Editing an antibody against ribonuclease VapC

The target was ribonuclease VapC from Chloroflexota, possibly a single domain of the full protein. Its site was a largely helical surface with both hydrophobic and charged side chains.

Target sequence: MTTYMVDTHSLLWAFHKPGKLGKEARRAFEEAANGESRLLIPVMVLAELIFTIENKPVQADLEKILFAIQNSPNIDFVDFDYETALQLRNLTAIPEMHDRIIVAAAIEHEATLITFDKTIRESGLVDVVW

The binder was an antibody Fv with a heavy chain (HC) and a light chain (LC).

Starting design: VH: QVQLQESGPGLVKPSQTLSLTCTVSAYSIFPVLLYNWIRQHPGKGLEWIGYIDYLGDTNYNPSLKSRVTISRDTSKNQFSLKLSSVTAADTAVYYCARHLVDEYFESWGQGTTLTVSS VL: DIQMTQSPSSLSASVGDRVTITCRASQNINNELAWYQQKPGKVPKPLIYSASSLQSGVPSRFSGSGSGTDFTLTISSLQPEDVATYFCHQYYSLPFTFGAGTKLELK

Folding the sequences together gives this model.
Amino acid sequence: MTTYMVDTHSLLWAFHKPGKLGKEARRAFEEAANGESRLLIPVMVLAELIFTIENKPVQADLEKILFAIQNSPNIDFVDFDYETALQLRNLTAIPEMHDRIIVAAAIEHEATLITFDKTIRESGLVDVVW
Amino acid sequence: QVQLQESGPGLVKPSQTLSLTCTVSAYSIFPVLLYNWIRQHPGKGLEWIGYIDYLGDTNYNPSLKSRVTISRDTSKNQFSLKLSSVTAADTAVYYCARHLVDEYFESWGQGTTLTVSS
Amino acid sequence: DIQMTQSPSSLSASVGDRVTITCRASQNINNELAWYQQKPGKVPKPLIYSASSLQSGVPSRFSGSGSGTDFTLTISSLQPEDVATYFCHQYYSLPFTFGAGTKLELK
């Protein structure tokens, strides 16, 4: 059973503009919705999503998004803890802090990351789909 | 693979409201999935009626919009079509279908015949 | 609304014939066109998506081509099981629309 993880853009687009997702990203969300895979959301990604909706002119309903996430059986949240923070030192190929945190979480959970990000894809540190 | 199955009365009198239900093997309110009603008139092509998205928001064919309501009950893995003020012109085979956003209809139900007759 | 004009409305062909069916959109739909096969009493079955991409499990004798407004479905060597009605479908913009269909029969 495949385990997927989202970054902030892929999660936001999944709920706000799902047509902007790549074809493999849409299939990954479909697999999770069918119960065929597991979808992990790093808690930092959820925090960035909330901040983005509050601070940008994004036509998105946060309460409906949270309801959908909370009531989806194959979606789980993953925490960012002290030991994961120490692992950031080993991921210098990813210079942006938020991206590095997401990549560290994906490595820890052996997850395929749903992302458009070129730096992450070219790093070879995790499997990606888009 | 998702399975879809239509159910409904088969026969409706003119001026009444037809009501159809689609049962989905795994109904997901996941945002990339759109749940549709499509109909096929006798000896004619297919006509898209509308869809419901993960927010519960609907999009309807403008030709039918004044008479159509699509709704869902996710606790029963169902979504439904109501079409008011029916006439003989609404006699058709009605299909439910699911598609990924910006894609074609990959998953179809088996269809149910709905006849409008006095 | 984008009108989909499909031709011919019907045709007869022999086993082994090359069959060509066309679909014209009233405006540019890029490659957002699908072809469906419908046998009598059955649900439409997708054959081709994105104008030319073959759906999984569809025999390789089926192919699609075109972009913009003019699209073609080709059966390279007709088989008896290909007797059906064929529809094109645009998913470029709402409302989604379909061609009127092409009924394919054996001679």

Residues are numbered sequentially along each chain, and those without an HC or LC label belong to the target. All structures and binding outcomes here were computed, not measured.

1. The first mutant had threonine in place of HC Val101, a CDR-H3 residue that rested against the target's Pro18. Predicted affinity fell relative to the starting design, and no reliable binding pose emerged. Threonine is close to valine in size, so its hydroxyl was probably a poor partner for the nonpolar proline ring.

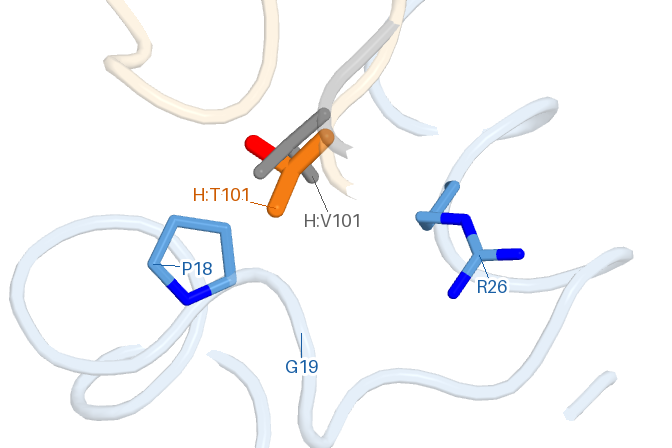
Threonine (orange) in place of HC Val101 (gray), with target Pro18, Gly19 and Arg26 (blue). These views use one predicted model apiece and draw its polar contacts as dashes; the description keeps to bonds found in a majority of the models.

2. Next came asparagine in place of HC Ile29, tyrosine in place of HC Phe30 and valine in place of HC Leu100. The isoleucine had touched Phe67 and Ala68; the phenylalanine, Phe29, Ala33, Leu39, Ser72 and Ile75; and the leucine, Arg26, Arg27 and Glu30. The modelled interface deteriorated sharply, leaving the pose uncertain. Bringing polar groups into a hydrophobic patch may have been costly, though no single edit could be blamed.

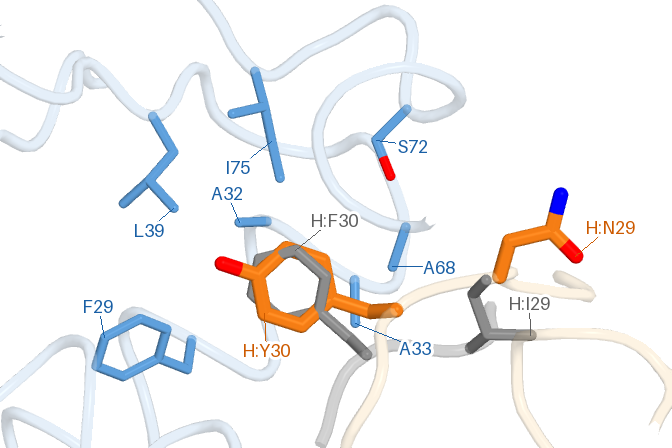
Tyrosine in place of HC Phe30 and asparagine in place of HC Ile29, with target Phe29, Leu39, Ala68 and Ile75.

3. This mutant combined glycine in place of HC Ser28, tryptophan in place of HC Pro31 and tyrosine in place of HC Leu100. The serine had contacted Ala33, the proline Ala14 and Phe15, and the leucine Arg26, Arg27 and Glu30. Predicted affinity fell steeply. The antibody could not be placed reliably, perhaps because the new aromatic rings needed more room than the site offered.

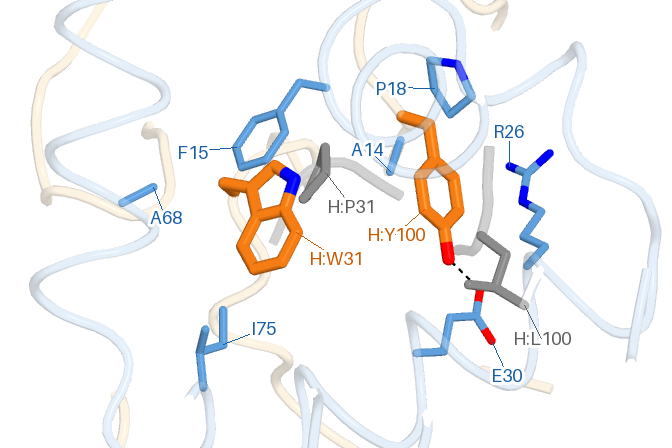
Tryptophan in place of HC Pro31 and tyrosine in place of HC Leu100, with target Ala14, Phe15, Arg26 and Glu30.

4. Glutamate in place of HC Val101 changed the side chain lying on Pro18. The edit was expected to reduce affinity greatly, and gave no dependable pose. Together with the threonine result, this suggested that the spot preferred a nonpolar group, even with the positive Arg26 nearby.

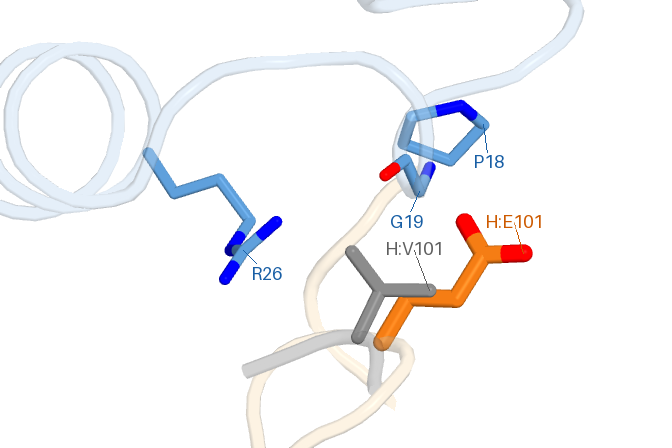
Glutamate in place of HC Val101, overlaid on the earlier pose with target Pro18, Gly19 and Arg26.

5. Phenylalanine in place of HC Pro31 was paired with aspartate in place of LC Tyr49. The proline had sat against Ala14 and Phe15, while the framework tyrosine only grazed Lys23. The modelled interface deteriorated badly, and the new contacts were unclear. Trading a compact, rigid proline for a bulky ring may have distorted CDR-H1, although the aspartate could also have contributed.

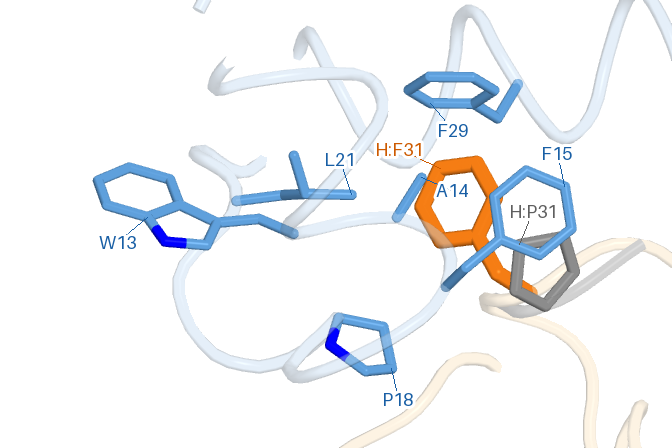
Phenylalanine in place of HC Pro31, overlaid on the earlier pose with target Ala14, Phe15 and Pro18.

6. In CDR-L2, tryptophan went in place of LC Ser50, which had just reached Lys23. A large fall in predicted affinity followed, with no trustworthy pose. Losing so faint a contact hardly explained it, but the large indole may have crowded its surroundings.

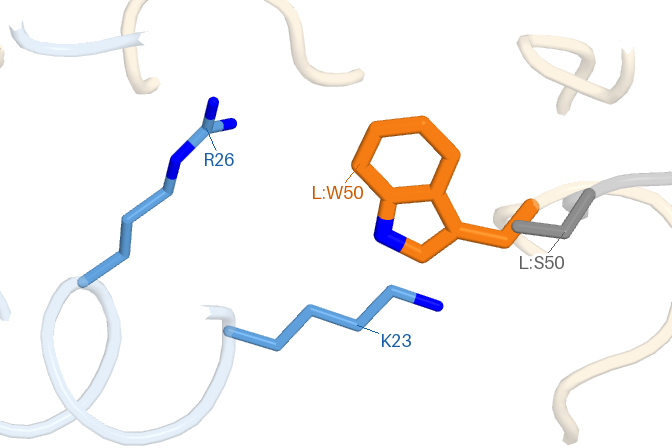
Tryptophan in place of LC Ser50, with target Lys23 and Arg26.

7. The edits here were glycine in place of HC Ile29, threonine in place of HC Val101 and arginine in place of LC Tyr49. The isoleucine had met Phe67 and Ala68, the valine Pro18, and the tyrosine, faintly, Lys23. Predicted affinity fell heavily, and the pose was unresolved. The threonine had already been unfavorable alone; lost hydrophobic packing and a positive charge near Lys23 plausibly added to the cost.

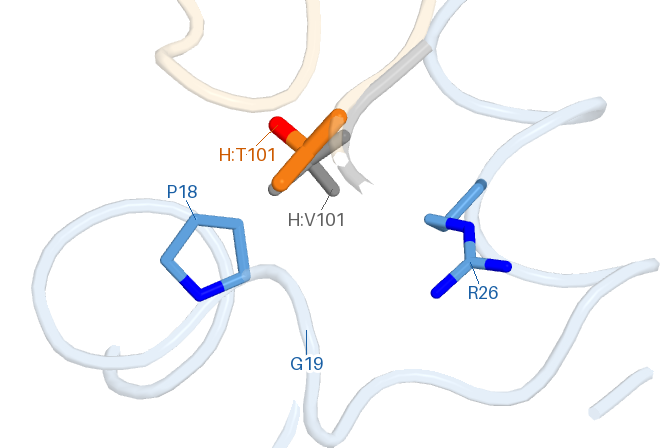
Threonine in place of HC Val101, with target Pro18, Gly19 and Arg26.

8. Leucine in place of HC Glu103 came with alanine in place of LC Tyr49. The glutamate had formed salt bridges with Arg26 and Arg27, and the tyrosine had brushed Lys23. The pair was expected to reduce affinity substantially, so the starting design remained the running best. No convincing pose emerged. Leucine cannot form salt bridges, a likely cause, though its effect was not separated from the alanine's.

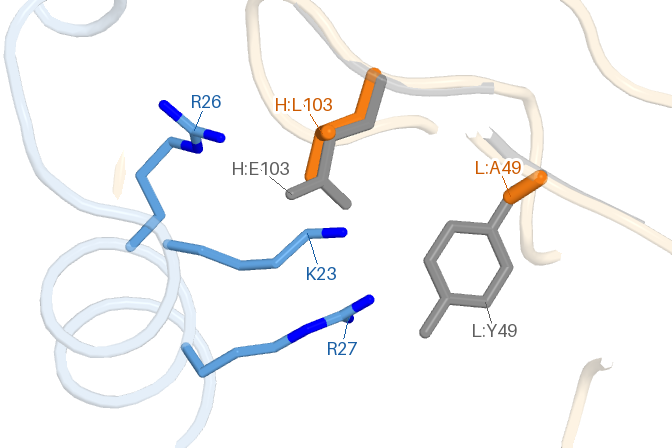
Leucine in place of HC Glu103 and alanine in place of LC Tyr49, overlaid on the earlier pose with target Lys23, Arg26 and Arg27.

9. Glycine in place of HC Ser28 removed the CDR-H1 side chain that leaned on Ala33. Predicted affinity rose sharply, and this mutant became the running best. The glycine only skimmed Ala33, but HC Ile29 gained packing against Ile69, Ser72 and Ile75. Meanwhile HC Phe30 left Ala33, HC Pro31 left Ala14, and HC Tyr54 lost its hydrogen bond to the Phe15 backbone. Glycine's backbone freedom probably let the loop settle more snugly into the hydrophobic patch. In hindsight, this pointed to the aromatic edits as the trouble in mutant 3.

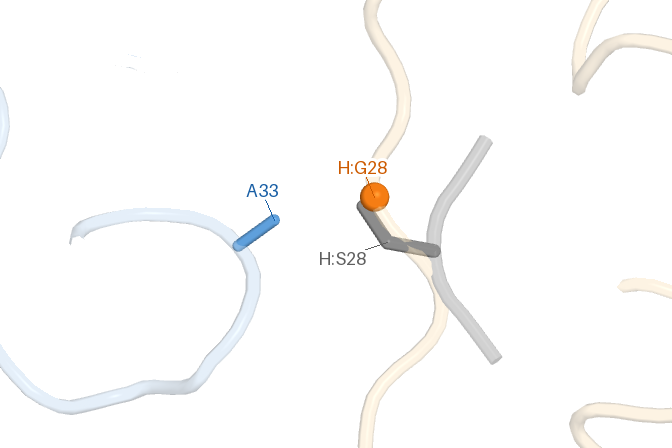
Glycine in place of HC Ser28, with target Ala33.

10. Valine in place of HC Ile29 shortened a side chain that by then touched Phe15, Ala68, Ile69, Ser72 and Ile75. Predicted affinity was about unchanged, and the running best kept isoleucine. Valine reached only Ala68 and Ser72, suggesting that a branched hydrophobic residue could serve here without making every contact.

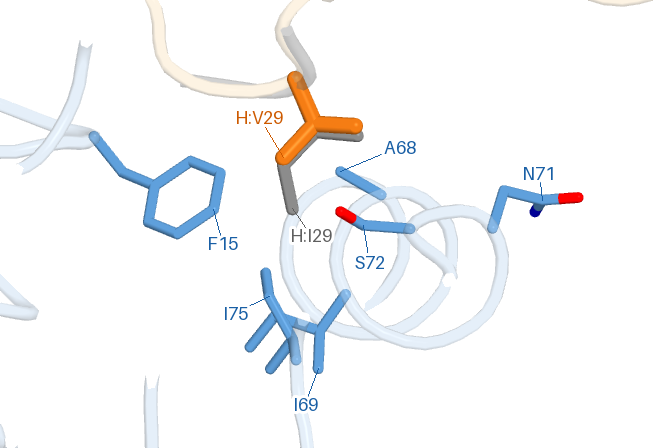
Valine in place of HC Ile29, with target Phe15, Ala68, Ile69, Ser72 and Ile75.

11. This mutant carried leucine in place of HC Phe30, valine in place of HC Leu33 and glycine in place of HC Tyr104. The phenylalanine had nestled among Leu11, Ala14, Phe15, Phe29, Leu39 and Ile75, while HC Leu33 met Glu30 and the tyrosine grazed Arg27. The modelled interface deteriorated severely, with no reliable pose. Smaller side chains may have left the hydrophobic patch underfilled, although none of these edits was tested alone.

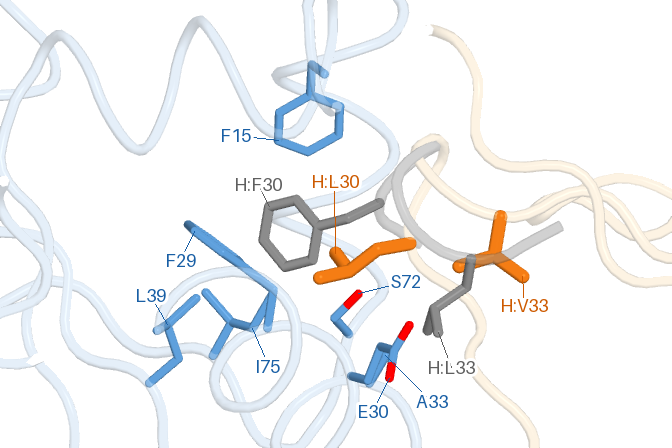
Leucine in place of HC Phe30 and valine in place of HC Leu33, with target Phe15, Phe29, Glu30, Leu39 and Ile75.

12. Glycine in place of HC Tyr104 was next combined with arginine in place of HC Glu106 and phenylalanine in place of LC Tyr49. HC Tyr104 had lightly touched Arg27, the glutamate had bridged to Arg27 while sitting near the like-charged Glu30, and LC Tyr49 no longer had a consistent contact. Predicted affinity rose, and all three edits entered the running best. HC Arg106 lay against Arg27 and Glu30, forming a salt bridge with the latter while sharing the former's charge. LC Phe49 packed against Lys23, and the glycine made no lasting contact. Elsewhere, HC Leu55 gained packing with Phe15 and HC Glu103 with Arg26 and Arg27, while HC Leu100 lost Arg27. Since one charge conflict replaced another, closer packing may have mattered as much as charge.

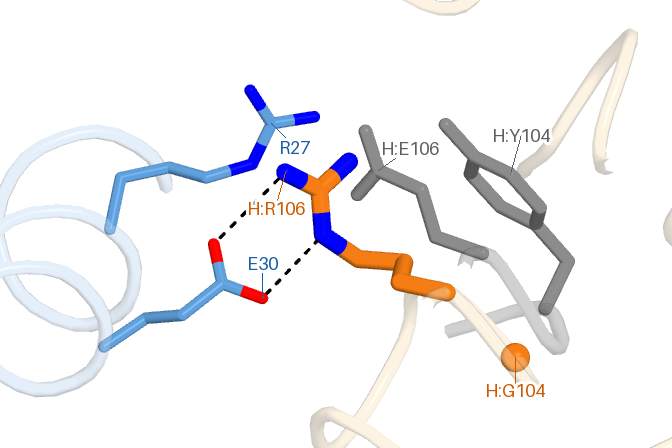
Arginine in place of HC Glu106 and glycine in place of HC Tyr104, with target Arg27 and Glu30.

13. Arginine in place of HC His99 accompanied glutamate in place of LC Gln55. The histidine had no regular target partner, and the glutamine only brushed Arg27. The modelled interface improved, and both edits were carried forward. The contacts stayed essentially the same and did not explain the gain, though longer-range attraction between the glutamate and Arg27 was one possibility.

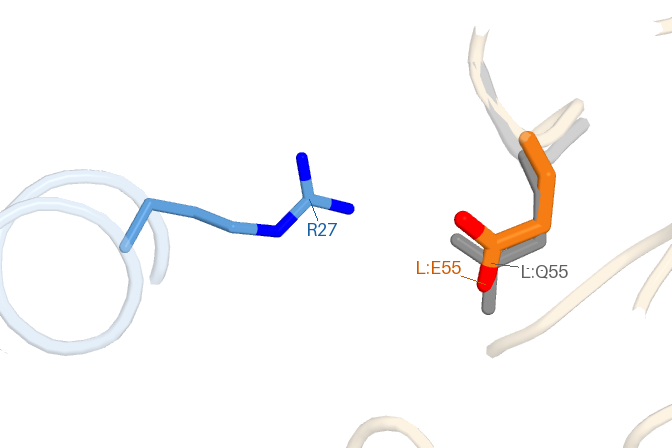
Glutamate in place of LC Gln55, with target Arg27.

14. Tryptophan in place of HC Ile29 enlarged the side chain facing Phe15, Ala68, Ile69, Ser72 and Ile75. Predicted affinity fell, so the running best stood. The tryptophan touched Ala68 and Asn71 and hydrogen-bonded to the Asn71 backbone. HC Pro31 gained Ala14 and HC Tyr54 gained Phe15, but HC Phe30 lost Leu11 and Ala14, and HC Val32 lost Leu21. The bulky ring probably shifted its neighbors out of their close fit.

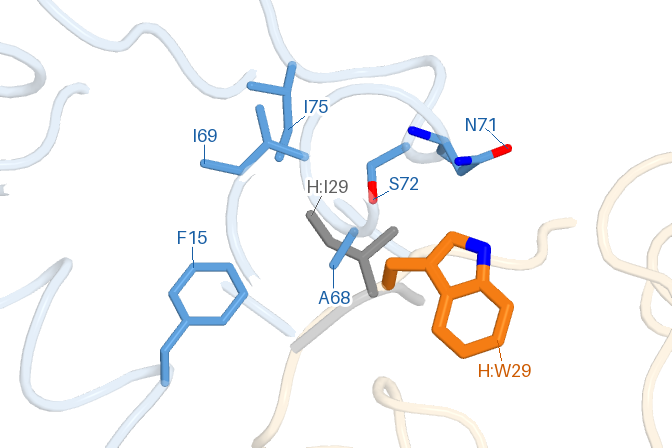
Tryptophan in place of HC Ile29, with target Phe15, Ala68, Asn71 and Ile75.

The best design overall was mutant 13, with predicted affinity far above the start and a confidently modelled interface. It carried HC Gly28, HC Arg99, HC Gly104, HC Arg106, LC Phe49 and LC Glu55.

Final design: VH: QVQLQESGPGLVKPSQTLSLTCTVSAYGIFPVLLYNWIRQHPGKGLEWIGYIDYLGDTNYNPSLKSRVTISRDTSKNQFSLKLSSVTAADTAVYYCARRLVDEGFRSWGQGTTLTVSS VL: DIQMTQSPSSLSASVGDRVTITCRASQNINNELAWYQQKPGKVPKPLIFSASSLESGVPSRFSGSGSGTDFTLTISSLQPEDVATYFCHQYYSLPFTFGAGTKLELK

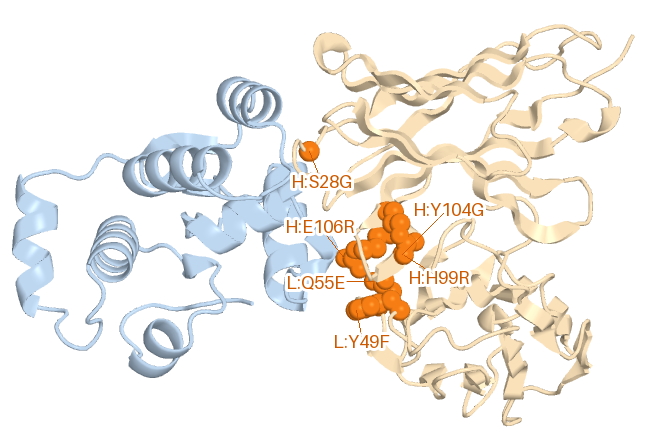
The final complex, with the target pale blue, the binder pale orange and side chains that differ from the start as orange spheres.

Against the target's hydrophobic patch, the predictions favored a closely fitted CDR-H1: glycine at HC 28, the only edit to help on its own, isoleucine or valine at HC 29 and, judging from combined edits, the original HC Phe30 and HC Pro31. Beside Pro18, they preferred nonpolar HC Val101.

Along the charged stretch, the favored design matched Arg26 with HC Asp102, Arg26 and Arg27 with HC Glu103, and Glu30 with HC Arg98 and HC Arg106, while LC Phe49 lay against Lys23 and Arg27. The predictions argued against polar side chains at HC 101 and tryptophan at HC 29 or LC 50. More tentatively, they disfavored polar groups at HC 29 and HC 30, aromatic rings at HC 31, and removing the charge at HC 103.